# Substitutions in a helical minibinder directed at shikimate kinase

## The starting design

The starting design was a 67-residue minibinder whose three helices lay against shikimate kinase from Micrococcales. All structures and binding outcomes described here came from a structure prediction model, and none was measured.

Target sequence: MTSADSRPLVVLVGPPGAGKSTVGSALAKRLAAPYQDLDEHIVAAAGSSIPQIFESHGEPHFRQLEAEALVLALTANGGVLALGGGAPIPERNRAALAEYAERGGTIVFLDLNVDVAVKRLGSSNTNRPLLAGDTRARFRALAEERRSAYESVATVTIDTSRLTPHQIAERIAQHVAARESDSRS

Starting binder sequence: MSRKERSELLKELFRLAAEIIKNGPGKEPLFFIVERLIEYVEDSDFSDSDVKDLKKLIKKIKKKVKK

Structure prediction before any mutation:
């Protein structure tokens, strides 16, 4: 039986460091479903690695491959799908995610506290943080702007600041189970 | 790729990301490339060939940041 059920059960979005890979793997195990990273689809389609795509063809080409991979993954790849941090930013990708959500898809935004993101980026030397003053303020502004894009596509937002990856996966699995047990859905 | 090699690459990428932000507006596309590479290095198994490609890309980005 061909159906919309071949689509992902859960799509994970969020910035780098939010735990998408760890949460995604744990969630997929709990759902007895495959885990897939959109990067794997991009690499397969291009026949080359992410650094090689950027080096040889540049960011616009990478974004085109990413958009094409996303559309395919949203229509045919069951299980848990994690997106790279930049994937929800382009308008056409947001539109694809919105359509997936309108058809009952679950998109979880793993919300990383901006202060944690600042610490993560600046942690190469404990004596002298890499992000200070105006540079820190500029990074915060970029992070907040991208947070808005994640929020715009998400059907569920989870604050990751006080939860372990396994606790997050459990909450998402409970959400999915509740939707599946609802015969109206 | 070894854990030590991964850690050294990540440190280099974090420093590059911070330098791009420090150099101000107009460099945001480079920052997003570096941020994406950080995520990829953290989440993926990297072959020796991938490390070589990554190092070439890092060098190219450093030149663009200086210009």
């Amino acid at each position: 039986m061909t159906s919309a059920d071949s689509r992902p059960l859960v799509v994970l979005v969020g910035p780098p460091g939010a735990g998408k890979s760890t949460v995604g793997s744990a969630l997929a195990k709990r759902l007895a479903a495959p885990y897939q990273d959109l990067d794997e689809h991009i690499v397969a389609a291009a026949g080359s690695s992410i650094p090689q795509i950027f080096e040889s063809h540049g960011e616009p080409h990478f974004r085109q491959l990413e958009a094409e991979a996303l559309v395919l993954a949203l229509t045919a790849n069951g299980g848990v799908l994690a997106l790279g941090g930049g994937a929800p930013i382009p308008e056409r990708n947001r539109a694809a995610l919105a359509e997936y959500a309108e058809r009952g898809g679950t998109i979880v935004f793993l919300d990383l506290n901006v202060d944690v993101a600042v610490k993560r980026l600046g942690s190469s030397n404990t004596n002298r943080p890499l992000l200070a003053g105006d540079t820190r303020a500029r990074f915060r502004a970029l992070a907040e702007e991208r947070r808005s894009a994640y929020e715009s596509v998400a059907t569920v937002t989870i604050d990751t600041s006080r939860l372990t990856p396994h606790q997050i996966a459990e909450r998402i699995a409970q959400h999915v189970a509740a939707r599946e047990s609802d015969s109206r859905s | 790729m070894s854990r030590k090699e991964r850690s050294e690459l990540l440190k280099e990428l974090f420093r590059l990301a911070a330098e791009i932000i420090k150099n101000g507006p107009g460099k945001e596309p480079l920052f997003f490339i570096v941020e994406r590479l950080i995520e990829y290095v953290e989440d993926s198994d990297f072959s020796d060939s991938d490390v070589k490609d990554l190092k070439k890309l890092i060098k190219k980005i450093k030149k663009k940041v200086k210009k």

Binder helix 1 rested against target Leu121, Leu130, Thr135, Arg138 and Phe139. Helix 2 combined nonpolar contacts with salt bridges, pairing binder Glu35 with target Arg146, binder Arg36 with target Asp39, binder Glu39 with target Lys20, and binder Glu42 with target Arg120. Helix 3 ran along the target segment from Pro51 to Glu55. Each trial was made on the best design so far and compared with it.

## Trial 1: p.Arg15Gln + p.Glu39Asp

The pair p.Arg15Gln + p.Glu39Asp was predicted to strengthen binding and was carried forward. Binder Gln15 leaned on target Leu130, as the arginine had. Binder Asp39, a methylene shorter than glutamate, kept the salt bridge to target Lys20 and the hydrogen bond to the backbone of target Gly85, although it sat near the like-charged target Asp39. Binder Glu42 gained a hydrogen bond to the backbone of target Gly17. The shorter acid may have let helix 2 settle more snugly, but neither substitution was tested alone.

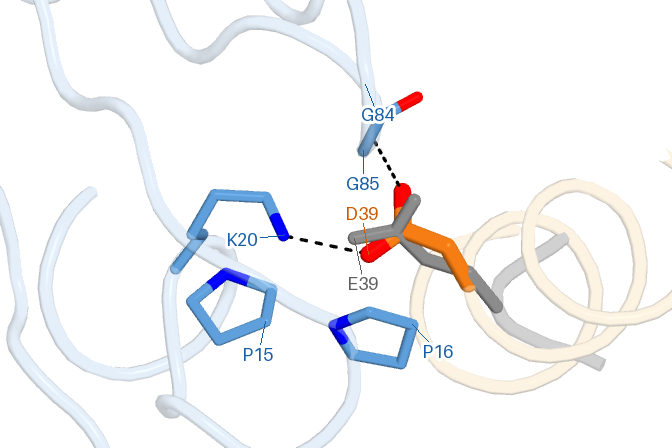
Binder p.Glu39Asp, with the old side chain in gray, the new one in orange, and target residues including Pro16, Lys20 and Gly85 in blue. Throughout, dashed lines are the polar contacts of just the one model drawn; the description keeps to bonds found in a majority of the models.

## Trial 2: p.Asp43Asn

With p.Asp43Asn the modelled interface improved, and the substitution was kept. Binder Asp43 had simply rested against target Ser21, whereas Asn43 hydrogen-bonded to both its side chain and its backbone. Asparagine is close to aspartate in size but is neutral and can donate hydrogen bonds. Removing the charge may also have eased repulsion from target Asp37, which lay near this position in the starting design.

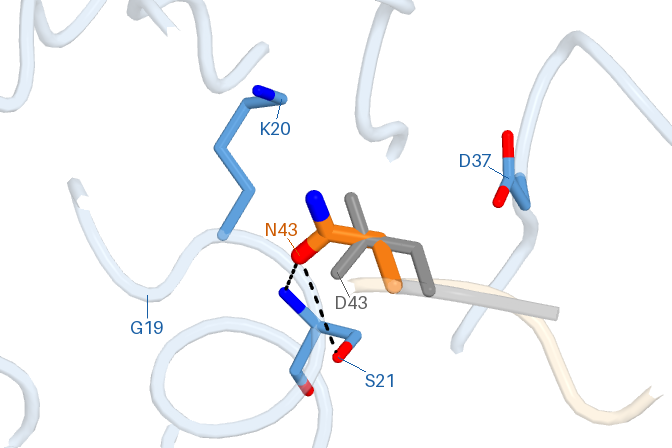
Binder p.Asp43Asn beside target Gly19, Lys20, Ser21 and Asp37.

## Trial 3: p.Glu28Asp + p.Ile33Pro

The design carrying p.Glu28Asp + p.Ile33Pro was less likely to bind, by the model, and was set aside. Binder Glu28 had only grazed the target, and Asp28 formed a salt bridge with target Arg138. Binder Pro33, however, kept the contact with target Phe54 and lost the one with Glu59. Proline lacks the backbone amide hydrogen that a helix uses, so strain in helix 2 plausibly outweighed the new ion pair.

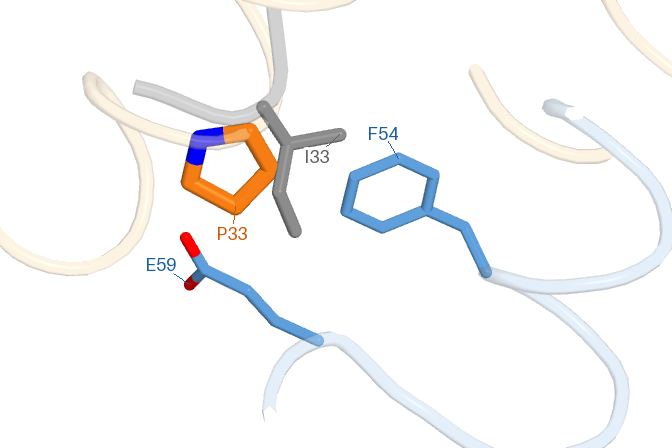
Binder p.Ile33Pro with target Phe54 and Glu59.

## Trial 4: p.Ser44His

The substitution p.Ser44His left predicted binding about the same and was not adopted. Binder Ser44, in a loop, had been at the limit of contact with target Asp37 and Asp39. The larger histidine hydrogen-bonded to the former and lay against the latter, but these added contacts brought no evident benefit.

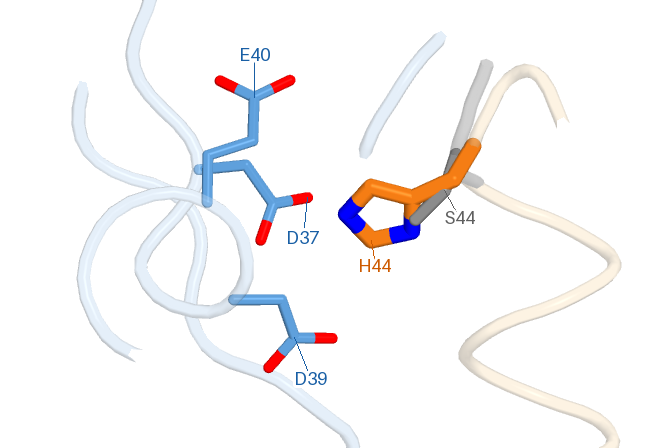
Binder p.Ser44His near target Asp37, Asp39 and Glu40.

## Trial 5: p.Ile20Asp

Introducing p.Ile20Asp was expected to hurt binding, so isoleucine stayed. Binder Ile20 had only brushed target Arg138, and Asp20 made no lasting contact with the target. Elsewhere, binder Arg36 lost touch with target Gly85. The direct contacts explained little. Aspartate is charged and a poor helix former, and it may have unsettled helix 1 or its packing within the binder.

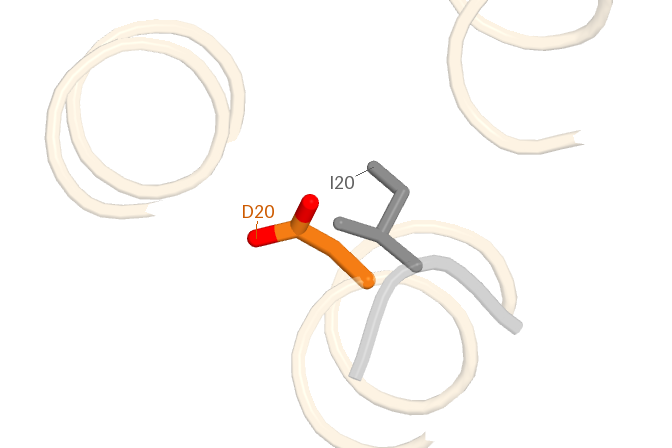
Binder p.Ile20Asp, with no target residue near enough to be drawn.

## Trial 6: p.Phe14Trp

After p.Phe14Trp the design was about as likely to bind as before, by the model, and phenylalanine was retained. Binder Phe14 had touched target Arg120, Leu121 and Ser124; the larger indole kept Leu121 and reached Phe139 instead. The salt bridge between binder Glu42 and target Arg120 disappeared. The site appeared to accept a bigger aromatic ring, with gains and losses roughly cancelling.

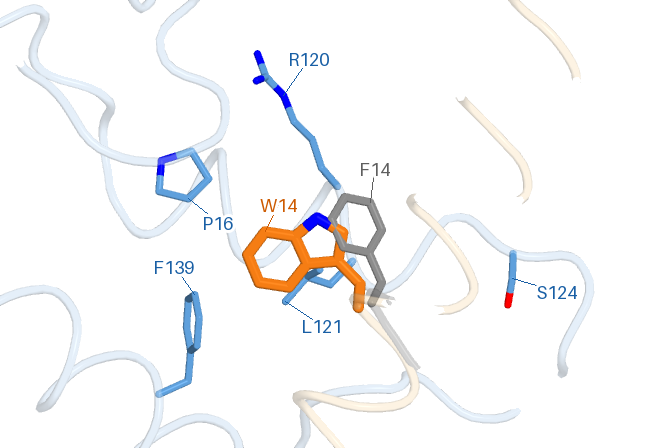
Binder p.Phe14Trp among target Arg120, Leu121, Ser124 and Phe139.

## Trial 7: p.Glu35Asn + p.Tyr40Phe

Together, p.Glu35Asn + p.Tyr40Phe were predicted to weaken binding greatly, and both were dropped. Binder Asn35 still met target Pro16, but the shorter, neutral side chain lost the salt bridge to target Arg146. Binder Phe40 covered target Ile50 and Pro51 as tyrosine had, while binder Arg36 and Asp39 lost packing against the target's Gly84–Gly85 loop. The missing ion pair was the likelier cause, although a role for the tyrosine hydroxyl could not be excluded.

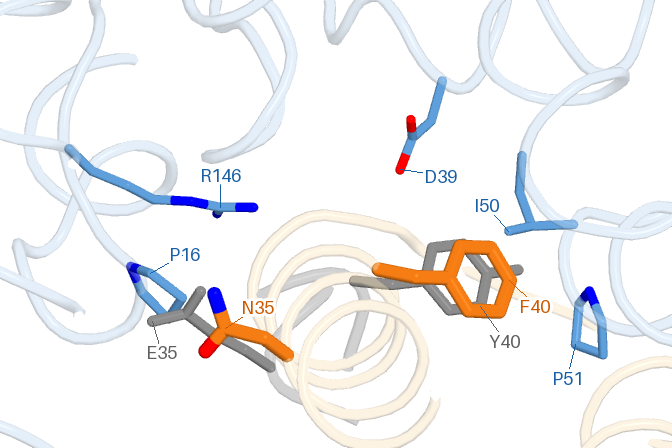
Binder p.Glu35Asn + p.Tyr40Phe with target Pro16, Asp39, Ile50, Pro51 and Arg146.

## Trial 8: p.Ile21Leu + p.Tyr40Trp

The combination p.Ile21Leu + p.Tyr40Trp made the design more likely to bind, by the model, and it became the best design so far. Binder Leu21 stayed against target Thr135 and Phe139 and kept its backbone hydrogen bond to Arg138, though it no longer nestled against that residue. Binder Trp40 lay on target Ile50 and Pro51, and binder Ser44 gained a hydrogen bond to target Asp37. The broader indole may have covered the nonpolar patch more fully, but the partners changed little and the gain could not be assigned to either substitution.

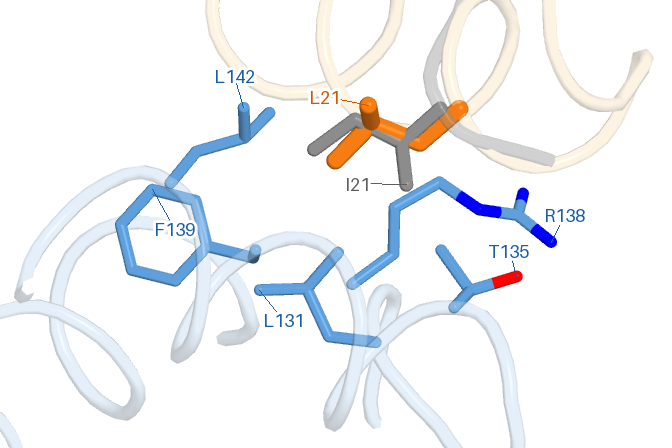
Binder p.Ile21Leu facing target Leu131, Thr135, Arg138, Phe139 and Leu142.

## Trial 9: p.Ala18Thr + p.Glu42Tyr

The substitutions p.Ala18Thr + p.Glu42Tyr were expected neither to help nor to hurt appreciably, and were not kept. Binder Thr18 exchanged alanine's contact with target Leu130 for one with Leu131 and a hydrogen bond to Asn125. Binder Tyr42 gave up the salt bridge to target Arg120 and the hydrogen bond to Gly17, lying against target Pro16 and Gly17 instead. The new contacts may have compensated for the old.

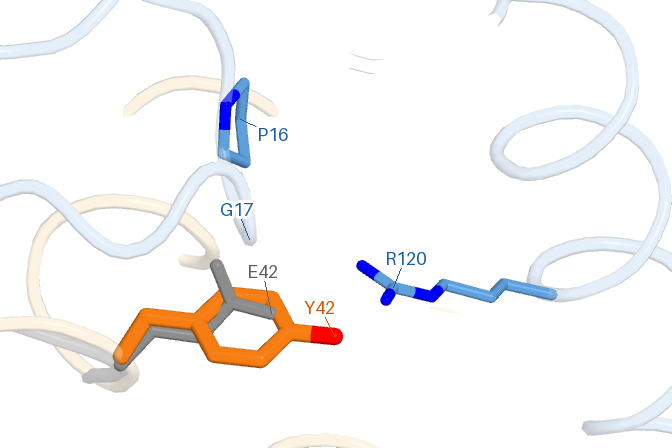
Binder p.Glu42Tyr beside target Pro16, Gly17 and Arg120.

## Trial 10: p.Arg36Lys + p.Lys60Arg

With p.Arg36Lys + p.Lys60Arg the modelled interface deteriorated sharply, and the pair was discarded. Binder Arg60 preserved the salt bridge to target Glu55. Binder Lys36 still paired with target Asp39 and added a bridge to Glu66, but left Gly84. Farther away, binder Leu21, Phe31 and Phe32 lost contact with target Thr135, Phe139 and Leu142, respectively. Both charges were conserved, which suggested that shape mattered, perhaps that of the flat guanidinium group at position 36.

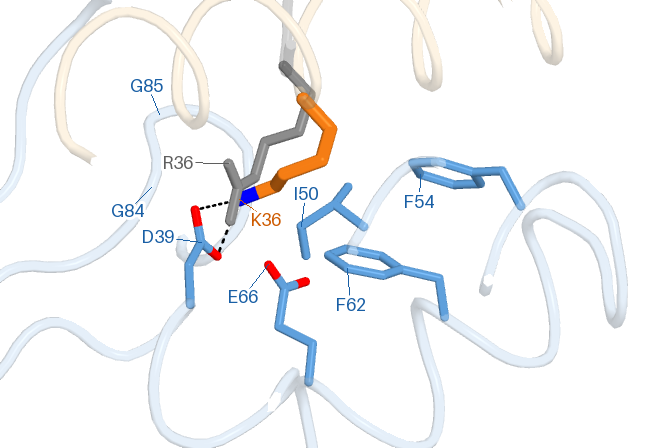
Binder p.Arg36Lys among target Asp39, Ile50, Phe54, Phe62, Glu66 and Gly84.

## Trial 11: p.Lys11Arg

On its own, p.Lys11Arg made the design far less likely to bind, by the model, and lysine was retained. Binder Lys11 had no persistent partner on the target, whereas Arg11 hydrogen-bonded to the backbone of target Gly122 and leaned on Leu130. Binder Ala18, Leu21 and Phe32 meanwhile parted from target Leu130, Thr135 and Leu142, respectively. In this prediction, the arginine's new contacts seemed to come at the cost of established packing.

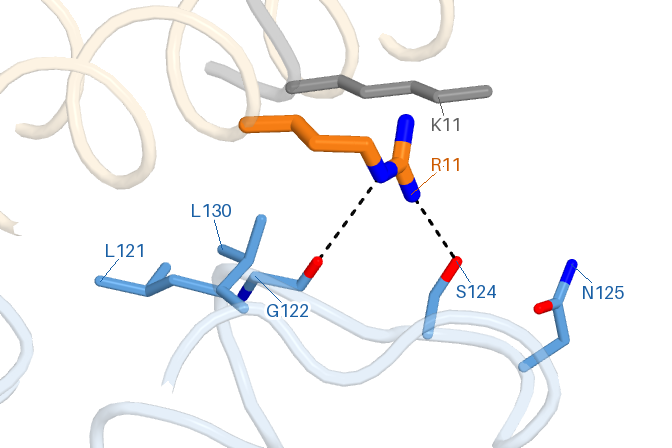
Binder p.Lys11Arg near target Leu121, Gly122, Asn125 and Leu130.

## Trial 12: p.Ala18Ile + p.Arg36Val

The pair p.Ala18Ile + p.Arg36Val was expected to hurt binding severely and went no further. Binder Ile18 touched target Leu131 in place of Leu130. Binder Val36 still met target Phe54 and Phe62 but could not pair with target Asp39, and the bridge from binder Glu42 to target Arg120 also broke. Taken with trial 10, this pointed to a need for arginine at position 36, although each replacement there had come with a second substitution.

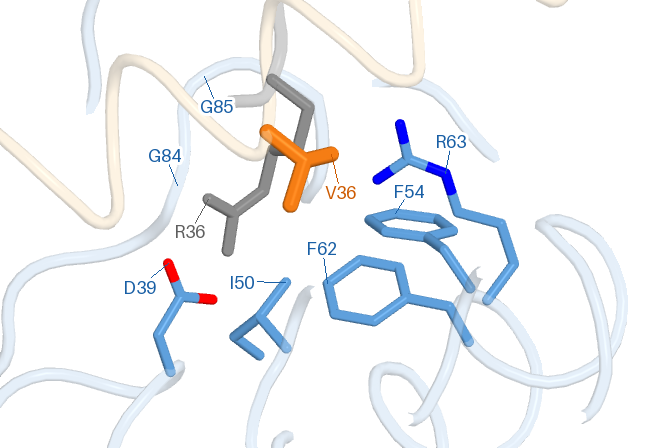
Binder p.Arg36Val with target Asp39, Phe54, Phe62, Arg63 and Gly84.

## Trial 13: p.Asp50Asn + p.Leu57Gly

Combining p.Asp50Asn + p.Leu57Gly was predicted to weaken binding, and neither was carried forward. Binder position 50 only skimmed the target in either form. Binder Leu57 had covered target Pro51, Phe54 and Glu55, and glycine kept none of these contacts. Loss of this hydrophobic side chain, along with glycine's tendency to loosen a helix, probably accounted for the decline.

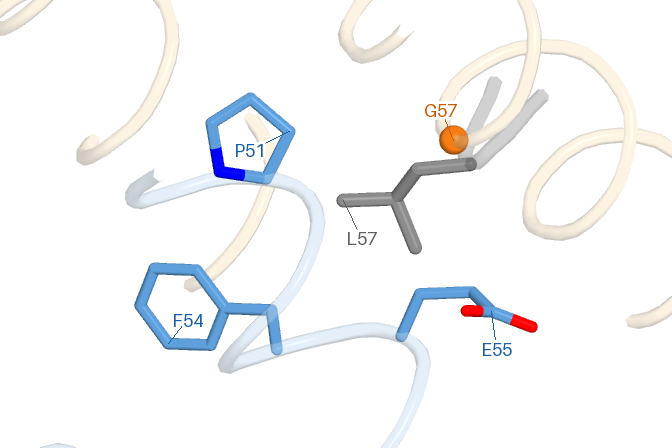
Binder p.Leu57Gly opposite target Pro51, Phe54 and Glu55.

## Trial 14: p.Lys11Arg + p.Phe32Tyr

Under p.Lys11Arg + p.Phe32Tyr the modelled interface deteriorated greatly, and the design was set aside. The binder shifted on the target. Its Phe32 had rested on target Leu142 and Arg146, but Tyr32 sat among target Phe54, Glu59, Phe62 and Arg63 and hydrogen-bonded to Glu66. Binder Arg11 again touched target Leu130, and binder Leu21 lost its hold on target Thr135 and Arg138. The added hydroxyl may have encouraged the shift, but p.Lys11Arg alone had already caused a large decline.

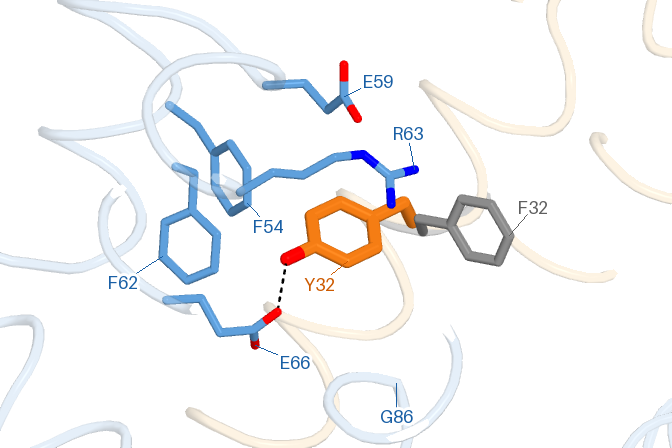
Binder p.Phe32Tyr, with the old binder laid onto the new pose, beside target Phe54, Glu59, Phe62, Arg63 and Glu66.

## Trial 15: p.Asp39Glu + p.Asp53Glu

The design with p.Asp39Glu + p.Asp53Glu was less likely to bind, by the model, so both aspartates stayed. Binder Glu39 kept the bridge to target Lys20, but binder Glu42 and Asn43 lost their hydrogen bonds to the target backbone at Gly17 and Ser21. Binder Glu53 lost aspartate's hydrogen bond to target Ser49 and approached the like-charged target Glu55. Either longer acid could have been responsible; a poorer fit at position 39 would agree with trial 1.

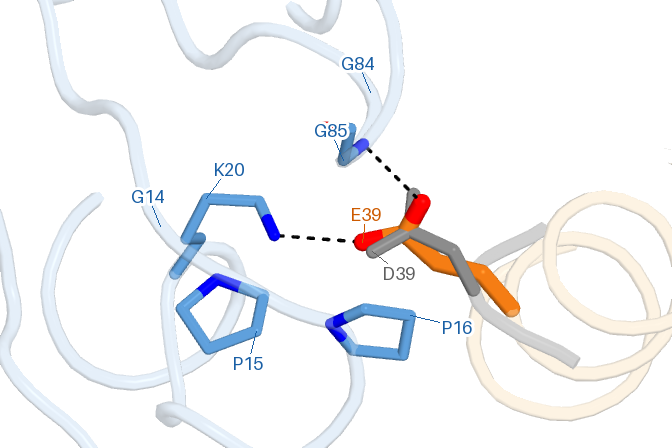
Binder p.Asp39Glu with target Pro16, Lys20, Gly84 and Gly85.

## Trial 16: p.Phe14Tyr + p.Phe31Tyr

The substitutions p.Phe14Tyr + p.Phe31Tyr made little difference to predicted binding and were not adopted. Binder Tyr14 remained on target Arg120 and Leu121, and binder Tyr31 on target Phe139 and Leu142. Helix 1 lost some contact with target Leu130 and Thr135, while helix 2 gained some with target Pro16 and Asp39. Both sites appeared to tolerate a hydroxyl on the ring.

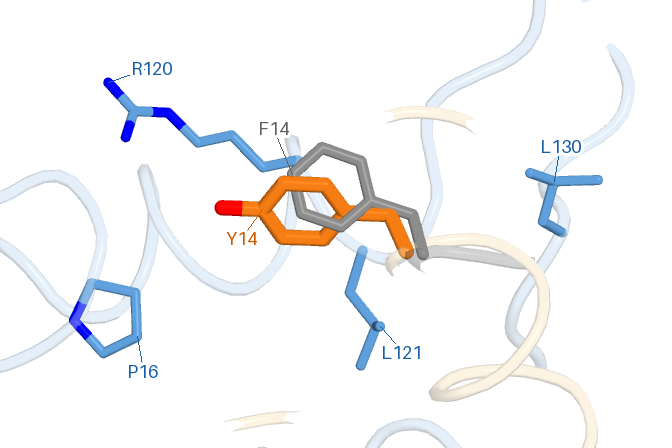
Binder p.Phe14Tyr among target Pro16, Arg120, Leu121 and Leu130.

## Trial 17: p.Lys11Arg + p.Lys56Arg

With p.Lys11Arg + p.Lys56Arg the modelled interface fared about the same, and the pair was not kept. Binder Arg56 formed a salt bridge with target Glu55, which lysine had scarcely reached. Binder Arg11 merely brushed target Asn125, and the packing lost in trial 11 survived. The new bridge may have offset a penalty, or Arg11 may have been harmless when away from target Leu130. The contacts did not explain its different placement.

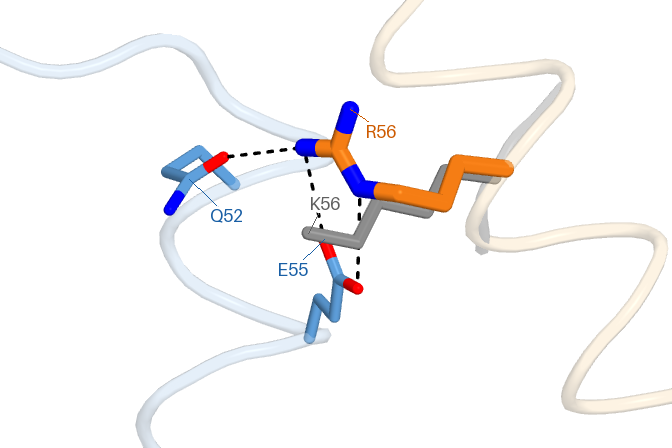
Binder p.Lys56Arg beside target Gln52 and Glu55.

## The final design

The best design overall came from trial 8 and carried p.Arg15Gln + p.Ile21Leu + p.Glu39Asp + p.Tyr40Trp + p.Asp43Asn. By the model, it was far more likely to bind than the starting design, and its interface was predicted with confidence.

Final binder sequence: MSRKERSELLKELFQLAAEILKNGPGKEPLFFIVERLIDWVENSDFSDSDVKDLKKLIKKIKKKVKK

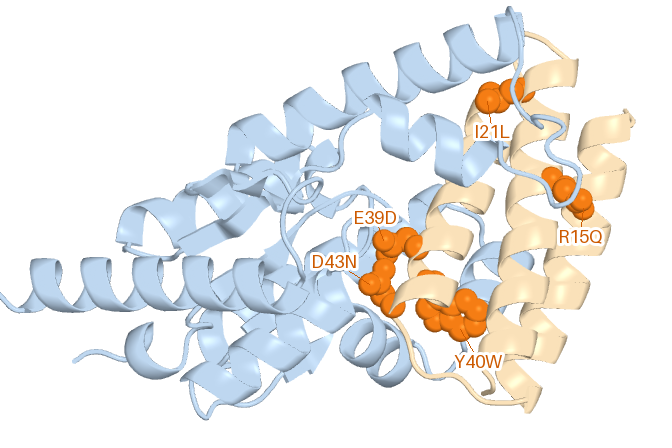
The whole final complex, with the target in pale blue, the binder in pale orange, and side chains that differ from the start as orange spheres.

## What this target wants from a binder

The predictions favored a closely matched polar face on binder helix 2: glutamate at 35 for target Arg146, arginine at 36 for target Asp39, a short acid at 39 for target Lys20, and a neutral amide at 43 for target Ser21. Only the last of these preferences was isolated by a single substitution.

Around that face, they favored nonpolar side chains. Binder Ile33, Trp40 and Leu57 covered the target's Ile50, Pro51 and Phe54 patch, while binder Leu21, Phe31 and Phe32 covered the target helix bearing Phe139 and Leu142. Binder position 14 accepted each aromatic residue tried, and the changes at 42 and 44 occurred in designs that fared about the same.

The predictions argued against proline at binder position 33, glycine at 57, aspartate at 20, longer acids at 39 and 53 together, and replacement of Glu35 or Arg36, although most of these were tested in pairs. Arginine at 11 was risky and never accompanied a gain. New hydrogen bonds and salt bridges did not reliably improve predicted binding, particularly when existing packing was lost.